Tuning a minibinder against a Gp49 family protein

The target, a Gp49 family protein from Pasteurellaceae or possibly one domain of it: MDLLQIDKLTTEYLNRLVMKTDYIHQGMLTICTITLCNGFQVVGTSACISDKNFNEKIGEDIAYKNAFEKLWELEGYLLKQRRYEAAKGAVRLRNGNAAEVVYQSPFGKLLVIEHNGDELPAAHWHNADGSFHKDENHQIIEHELDIVAGLE

The starting binder, 72 residues long: ERERERERLRERERIIEAFELAARANDGRVVVDEPTRDPNGRLILRLRAAGWTFHIVFVNRVVVRATVRAPQ

Co-folded model of the target and the binder:
Amino acid sequence: MDLLQIDKLTTEYLNRLVMKTDYIHQGMLTICTITLCNGFQVVGTSACISDKNFNEKIGEDIAYKNAFEKLWELEGYLLKQRRYEAAKGAVRLRNGNAAEVVYQSPFGKLLVIEHNGDELPAAHWHNADGSFHKDENHQIIEHELDIVAGLE
Amino acid sequence: ERERERERLRERERIIEAFELAARANDGRVVVDEPTRDPNGRLILRLRAAGWTFHIVFVNRVVVRATVRAPQ
């Protein structure tokens, strides 16, 4: 699993955002309103062209699908934005590994998650300047974990 | 209620400090068990250091949840 990537959107995830659905029928027109847990609403519609094919359940399913497509679009934008924000923490260590700065403590230390290829990631605390060790005179002691690129 | 929120923030800070101390006792490197990043942008870390288990959740580099369990 790549710590620098947000997981993909799934129908299961999006279904958890739905608080309720409501349907209105006006002849062969069906209107579905999906209300999300945050109160935002998306609307989808369906219209049967012929009385011969009219079915309220099919109309509801189509209107729901069309409303749900809007939810996919909204959440897709948010996912892209969150990936963009996550990339701002991307750094590289002296040992060549990619890593992510995920937190800065009130005392200025950085919490860094190191990507170790096929091994489990490791967490490290770094000085604010990205160094891993300093001597008693606050001079940097070169270390394989030092941040060498990406730190702003 | 606002005092309760301030106490939660202080508790999260104490847990992060405890994690930092435990990590130092573990040579400064702590393996992250099952890290996840969900579509909401949450980074969820499960960490074991010095026998303690930490669960820390970040959103945009801010700690939004932290818990700790003692060794059993």

The site centers on the target's strands, which present Val102, Tyr103, Leu111, Ile113, Ala123 and Trp125, with Pro121 in an adjoining loop. Nearby lie the target's Tyr13, Arg82 and Glu100. The binder covers this surface with a helix and several strands, the first of which pairs with the target's backbone.

Nothing here is measured: every structure and every effect on binding is a prediction. Each variant is made from the parent sequence, the best design so far, and compared with it. Substituted residues always belong to the binder.

Problem: Val31, in the binder's first strand, rests against the target's Leu120. Does Val31Phe reduce the predicted affinity?

Solution: Yes, it reduces it, and the parent sequence stays. The variant cannot be placed reliably on the target, so its contacts are unknown. An aromatic ring may be too bulky here, and valine's branched side chain suits a strand well.

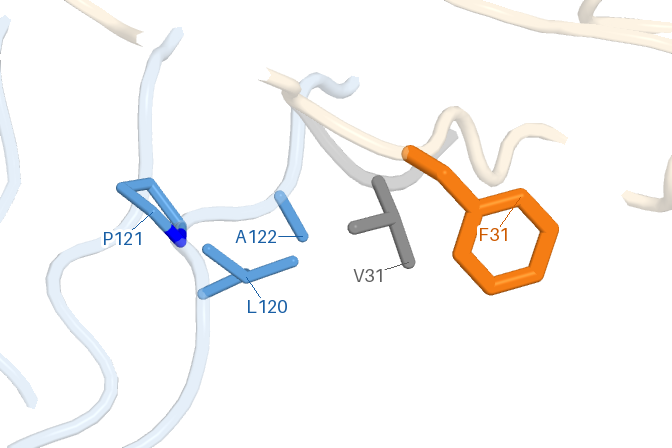
Val31Phe, overlaid on the parent's pose near the target's Leu120, Pro121 and Ala122, with the old side chain gray, the new one orange and target residues blue. Dashes in these pictures mark polar contacts in a single prediction; a bond that most other predictions lack is treated as absent in the text.

Problem: Phe19, in the helix, lies against the target's Leu111 and Trp125. Arg29, in the first strand, touches the target's His124 and Leu145 and forms a salt bridge with its Glu144. Is predicted binding tighter or looser after Phe19Met + Arg29Lys?

Solution: Looser, with no dependable arrangement of the complex, so the pair is dropped. Methionine lacks the flat ring, and lysine keeps the charge but offers fewer hydrogen bonds. Either could be responsible.

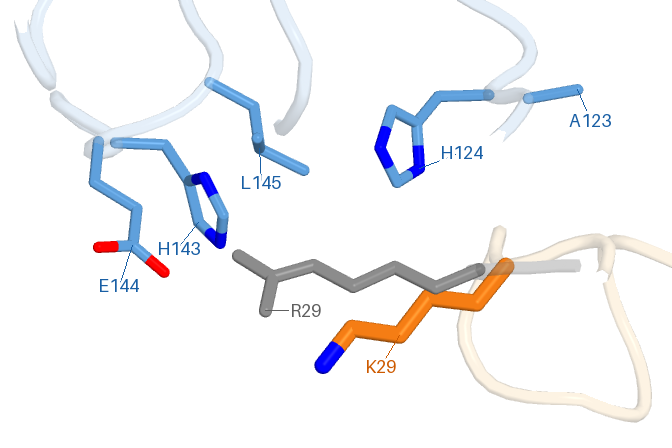
Arg29Lys with the target's Ala123, His124, His143, Glu144 and Leu145.

Problem: Ala23, in the helix, only grazes the target's Trp125. Does Ala23Ser make this a weaker binder in the prediction?

Solution: No, a stronger one, and it becomes the parent sequence. Ser23 hydrogen-bonds to Trp125, and the binder's Arg24 no longer sits near the target's like-charged Lys109. The hydroxyl probably helps by adding a polar contact with very little bulk.

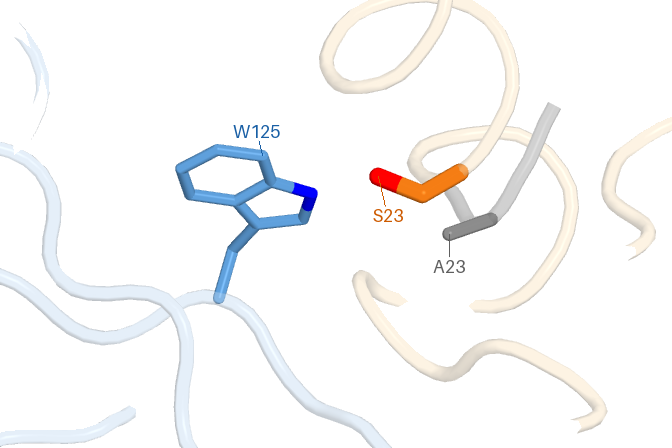
Ala23Ser beside the target's Trp125.

Problem: Glu20, in the helix, leans on the target's Trp125, while Gly41, in the second strand, brushes the target's Arg82. Does Glu20Leu + Gly41Thr lower the computed affinity?

Solution: Yes, it lowers it, and neither is kept. The binding geometry becomes uncertain. Leucine removes a charge near the target's Lys109, and threonine restricts a backbone that may need glycine's freedom, but the two effects cannot be separated.

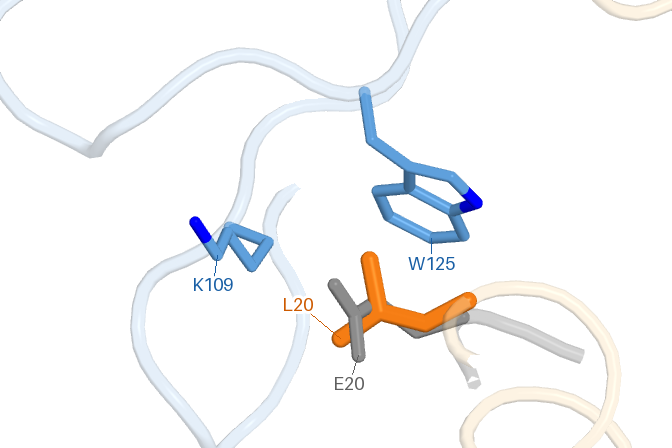
Glu20Leu with the target's Lys109 and Trp125.

Problem: Val59, in the third strand, has no lasting contact with the target. Is modelled binding tighter or looser after Val59Arg?

Solution: Looser, so valine stays. The variant finds no well-defined position on the target, and the contacts do not explain why.

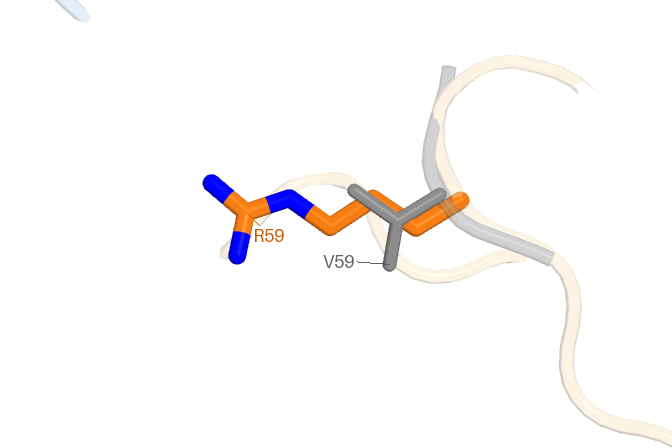
Val59Arg, with no target residue close enough to draw.

Problem: Phe19 meets the target's Leu111 and Trp125, and Glu20 also meets Trp125. Is a weaker binder expected from Phe19Glu + Glu20Ala?

Solution: Yes, weaker, and the parent sequence stands. No trustworthy complex emerges. A carboxylate is probably a poor replacement for a ring on this hydrophobic patch, though shortening residue 20 may contribute too.

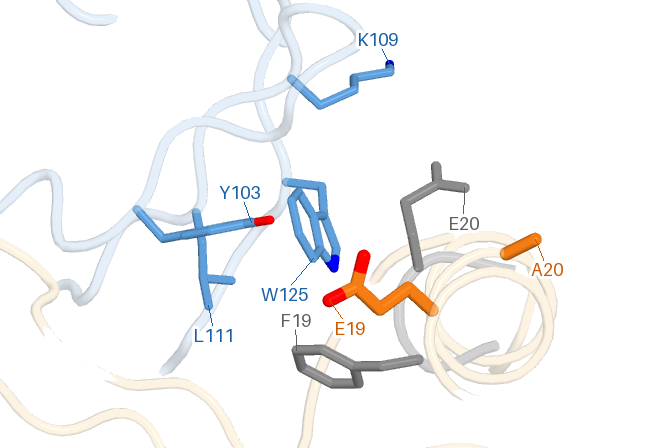
Phe19Glu + Glu20Ala, overlaid on the parent's pose with the target's Tyr103, Lys109, Leu111 and Trp125.

Problem: Val32, in the first strand, sits against the target's Pro121, Ala122 and Ala123. Arg61, in a loop, lies on the target's Val102. Does Val32Phe + Arg61Gly reduce the predicted affinity?

Solution: Yes, greatly, and both are discarded. The binder's placement is unresolved. Phenylalanine may crowd the paired strands, while glycine removes a whole contacting side chain, and either could account for the loss.

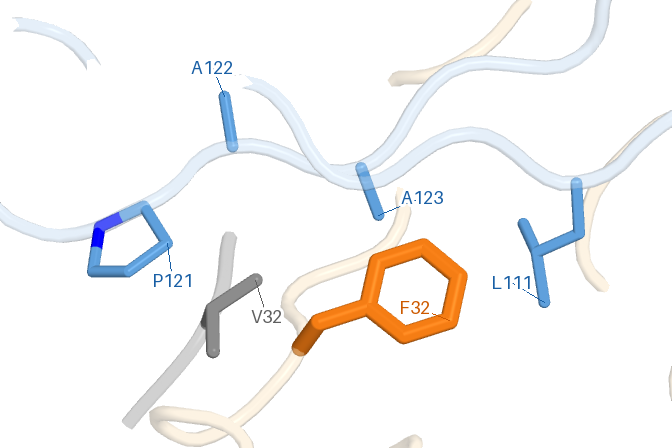
Val32Phe with the target's Leu111, Pro121, Ala122 and Ala123.

Problem: Ile16, in the helix, touches the target's Tyr103, and Val32 covers the target's Pro121, Ala122 and Ala123. Is computed binding tighter or looser after Ile16Met + Val32Ile?

Solution: Much tighter, and both enter the parent sequence. The old contacts remain, while Met16 also reaches the target's Trp125 and Ile32 the target's Ile113. Slightly longer hydrophobic side chains plausibly fill spare room, although neither substitution can take the credit alone.

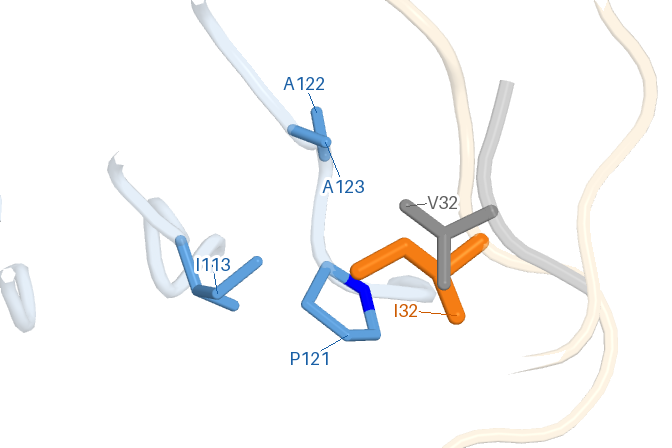
Val32Ile with the target's Ile113, Pro121, Ala122 and Ala123.

Problem: In one binder loop, Asn60 touches the target's Glu85, and Arg61 hydrogen-bonds to that residue's backbone while lying across the target's Val101 and Val102. Does Asn60Tyr + Arg61Asp make a weaker predicted binder?

Solution: Yes, far weaker, so the loop stays as it is. Tyr60 rests on the target's Arg82 and hydrogen-bonds to it, but Asp61 only skims the target's Val102 and Tyr103, and the binder's Phe58 loses Val102. Aspartate has neither arginine's reach nor its hydrogen-bond donors, which is a likely cause, though tyrosine may share the blame.

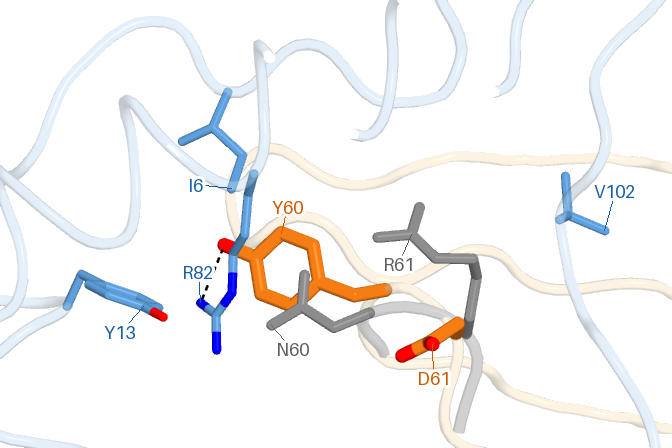
Asn60Tyr + Arg61Asp, with the old binder overlaid on the new pose, near the target's Ile6, Tyr13, Arg82 and Val102.

Problem: Glu20 still lies against the target's Trp125. Does Glu20Asn reduce the expected affinity?

Solution: Yes, sharply, and glutamate is retained. The model cannot settle on a binding mode. Glutamate's length may serve the tryptophan contact while its charge complements the target's Lys109. Leucine, alanine and asparagine all lack that combination, though only asparagine is tested alone.

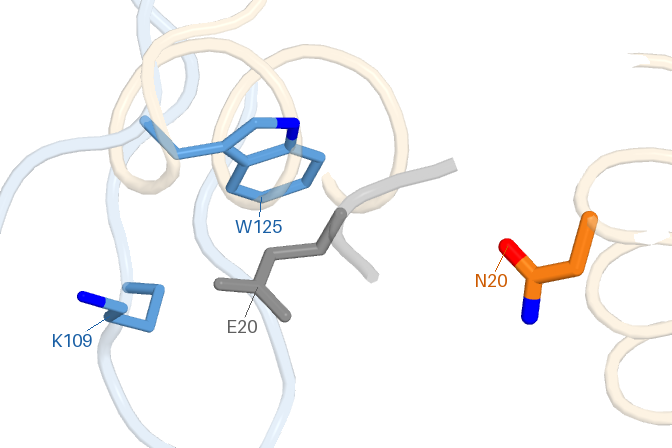
Glu20Asn, overlaid on the parent's pose with the target's Lys109 and Trp125.

Problem: Asp33, in the first strand, makes glancing contact with the target's Leu120. Is predicted binding tighter or looser after Asp33Asn?

Solution: Neither, really, and the parent sequence stays. Asn33 makes the same faint contact, and the binder's Arg37 picks up the target's Ile6. Charge seems to matter little at this peripheral position.

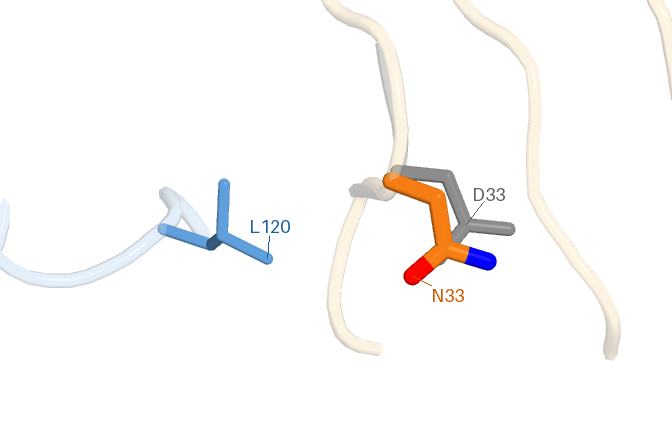
Asp33Asn beside the target's Leu120.

Problem: Glu17, in the helix, just reaches the target's Phe107. Does Glu17Pro weaken the binder in the model?

Solution: Yes, by a large margin, so it is set aside. Pro17 has no stable target contact, and the binder's Met16 loses the target's Trp125, although Glu20 gains the target's Lys109. Proline cannot donate a backbone hydrogen bond and probably distorts the helix that positions these neighbors.

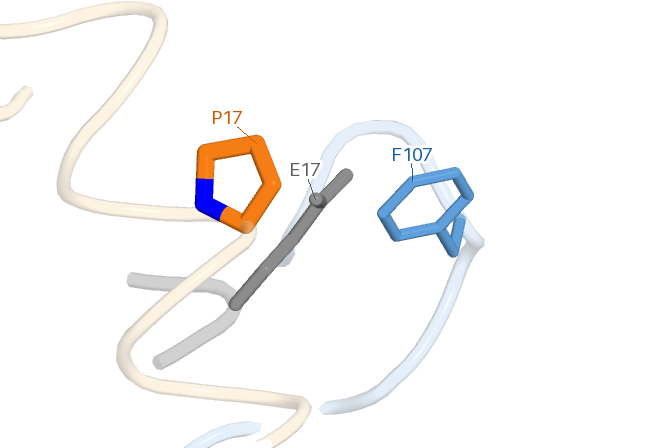
Glu17Pro near the target's Phe107.

Problem: Asn40, in a loop, hydrogen-bonds to the target's Tyr13 and, through its backbone, to the target's Arg82. Leu45, in the second strand, lightly touches the target's Ile113. Does Asn40Gln + Leu45Val reduce the computed affinity?

Solution: Yes, greatly, and neither is carried forward. Gln40 keeps the backbone bond but loses Tyr13, Val45 still grazes Ile113, and the binder's Arg61 loses its bond to the target's Glu85. The longer amide may be out of place, or the smaller valine may loosen the binder's own packing.

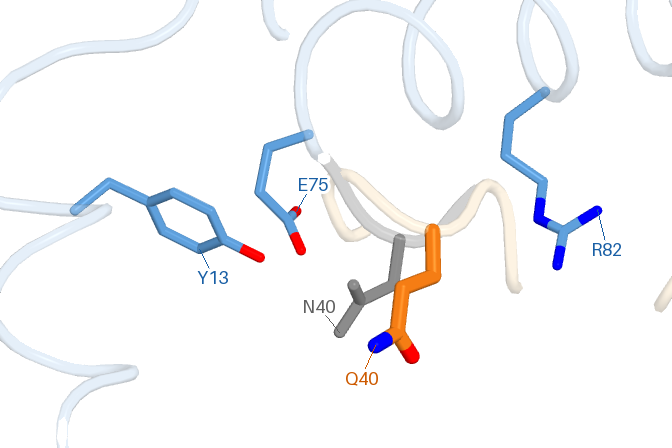
Asn40Gln with the target's Tyr13, Glu75 and Arg82.

Problem: Arg37, in the first strand, forms a salt bridge with the target's Glu100. Is modelled binding tighter or looser after Arg37His?

Solution: Much looser, so arginine stays. The variant has no reliable docked position. Histidine is shorter and mostly uncharged, so it probably cannot sustain the salt bridge.

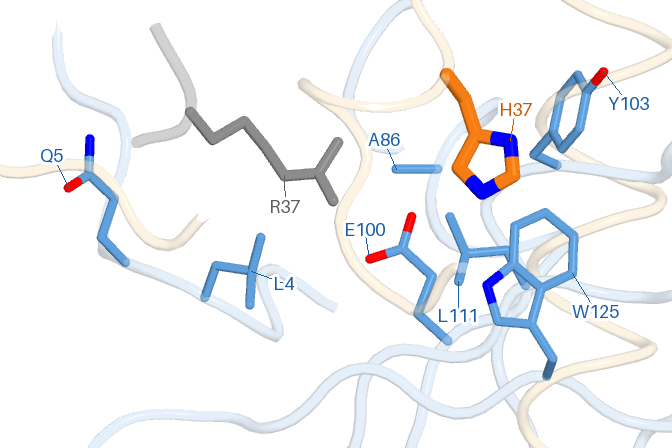
Arg37His, overlaid on the parent's pose with the target's Leu4, Gln5, Ala86, Glu100, Tyr103, Leu111 and Trp125.

Problem: Pro35, in the first strand, rests on the target's Leu120 and Pro121. Does Pro35Val make a weaker predicted binder?

Solution: No, a stronger one, which becomes the parent sequence. Val35 keeps only Pro121. Elsewhere the binder's Asp27 and Arg29 gain the target's His133 and Phe132, respectively, while Met16 loses the target's Trp125 and Ile32 its Ala122. Valine favors strand geometry and may let the strand settle differently, but the mixed contacts give no simple explanation.

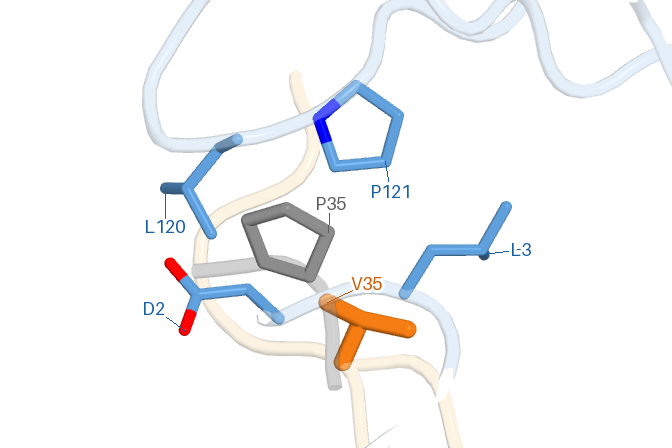
Pro35Val with the target's Asp2, Leu3, Leu120 and Pro121.

Problem: Val59 still makes no consistent target contact. On this parent sequence, does Val59Arg reduce the predicted affinity?

Solution: No, it leaves it about as is, and valine is kept. Arg59 lies near the target's like-charged Arg82 and gains no favorable contact. The same substitution was harmful earlier, so its cost appears to depend on the rest of the binder.

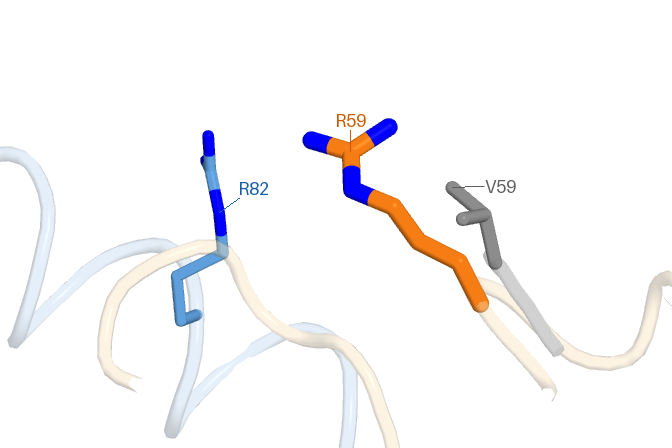
Val59Arg near the target's Arg82.

Problem: Arg37 touches the target's Leu4 and pairs with its Glu100. Phe58, in the third strand, contacts the target's Val102, Tyr103 and Leu111. Is computed binding tighter or looser after Arg37Gln + Phe58Tyr?

Solution: Looser, and the pair is dropped. Gln37 holds no lasting contact, Tyr58 keeps only Val102, and the binder shifts. Its helix gains the target's Pro106, Phe107 and Trp125, but the Ser23 hydrogen bond and the contacts of Val35 with Pro121 and Pro39 with Tyr13 disappear. Losing the charge at 37 fits the histidine result, though a hydroxyl in the hydrophobic patch could also hurt.

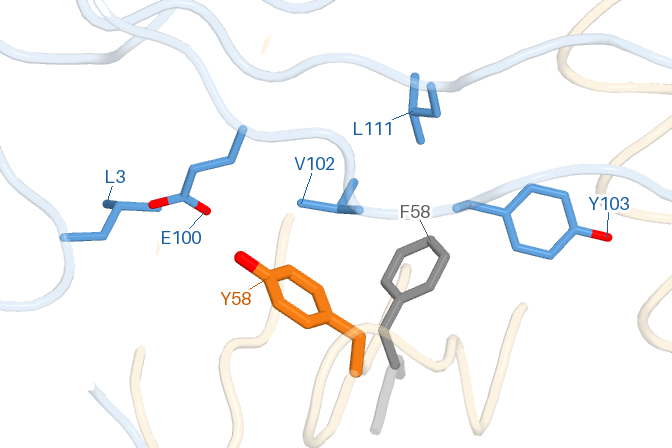
Phe58Tyr with the target's Leu3, Glu100, Val102, Tyr103 and Leu111.

Problem: Asp27, in the loop after the helix, lies against the target's His133 and hydrogen-bonds to it. Is Asp27Val expected to make a weaker binder?

Solution: Yes, weaker, so aspartate stays. Val27 only brushes the target's Phe132 and His133, and the binder's Arg29 loses Phe132. Valine's side chain cannot accept a hydrogen bond, which probably leaves this loop less well anchored.

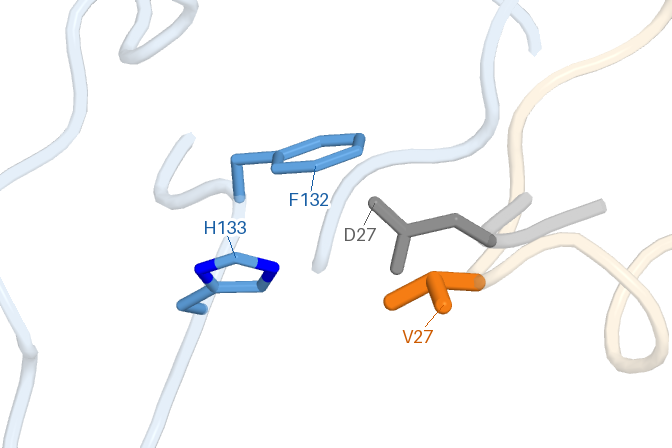
Asp27Val with the target's Phe132 and His133.

The best design overall carries Ile16Met + Ala23Ser + Val32Ile + Pro35Val. It is predicted to bind far better than the starting binder, with a confidently modelled interface.

Its sequence: ERERERERLRERERIMEAFELASRANDGRVVIDEVTRDPNGRLILRLRAAGWTFHIVFVNRVVVRATVRAPQ

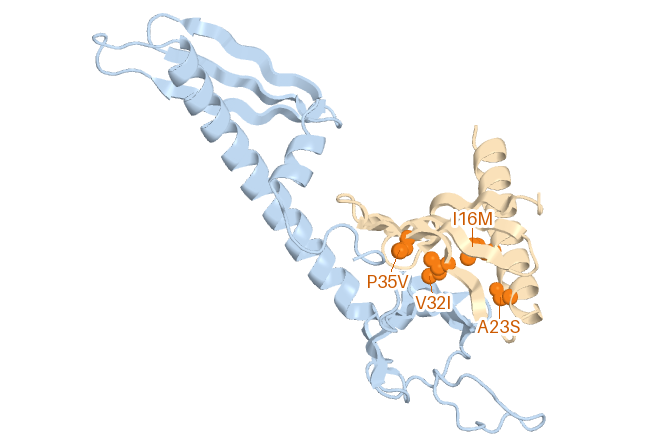
The whole final complex, with the target pale blue, the binder pale orange and the side chains that differ from the start as orange spheres.

The predictions favor a binder that pairs a strand with the target's backbone at Ala123 and covers the neighboring hydrophobic surface. In the best design, the binder's Phe19 and Phe58 supply rings for the patch formed by the target's Val102, Tyr103, Leu111 and Trp125, while Met16 meets Tyr103 and Ile32 reaches Ile113. The evidence for these four comes from paired substitutions. Valine suits binder positions 31 and 35 along the first strand.

Around that core, the predictions favor specific polar partners on the binder: serine at 23 and glutamate at 20 for the target's Trp125, aspartate at 27 for its His133, and arginine at 37 for its Glu100. With less certainty, they support keeping Arg61 and Asn40. They argue against proline at 17 in the helix, bulky rings at 31 and perhaps 32, and trading away the charges at 20, 27 and 37. The peripheral substitutions tried at 33 and 59 bring no predicted gain.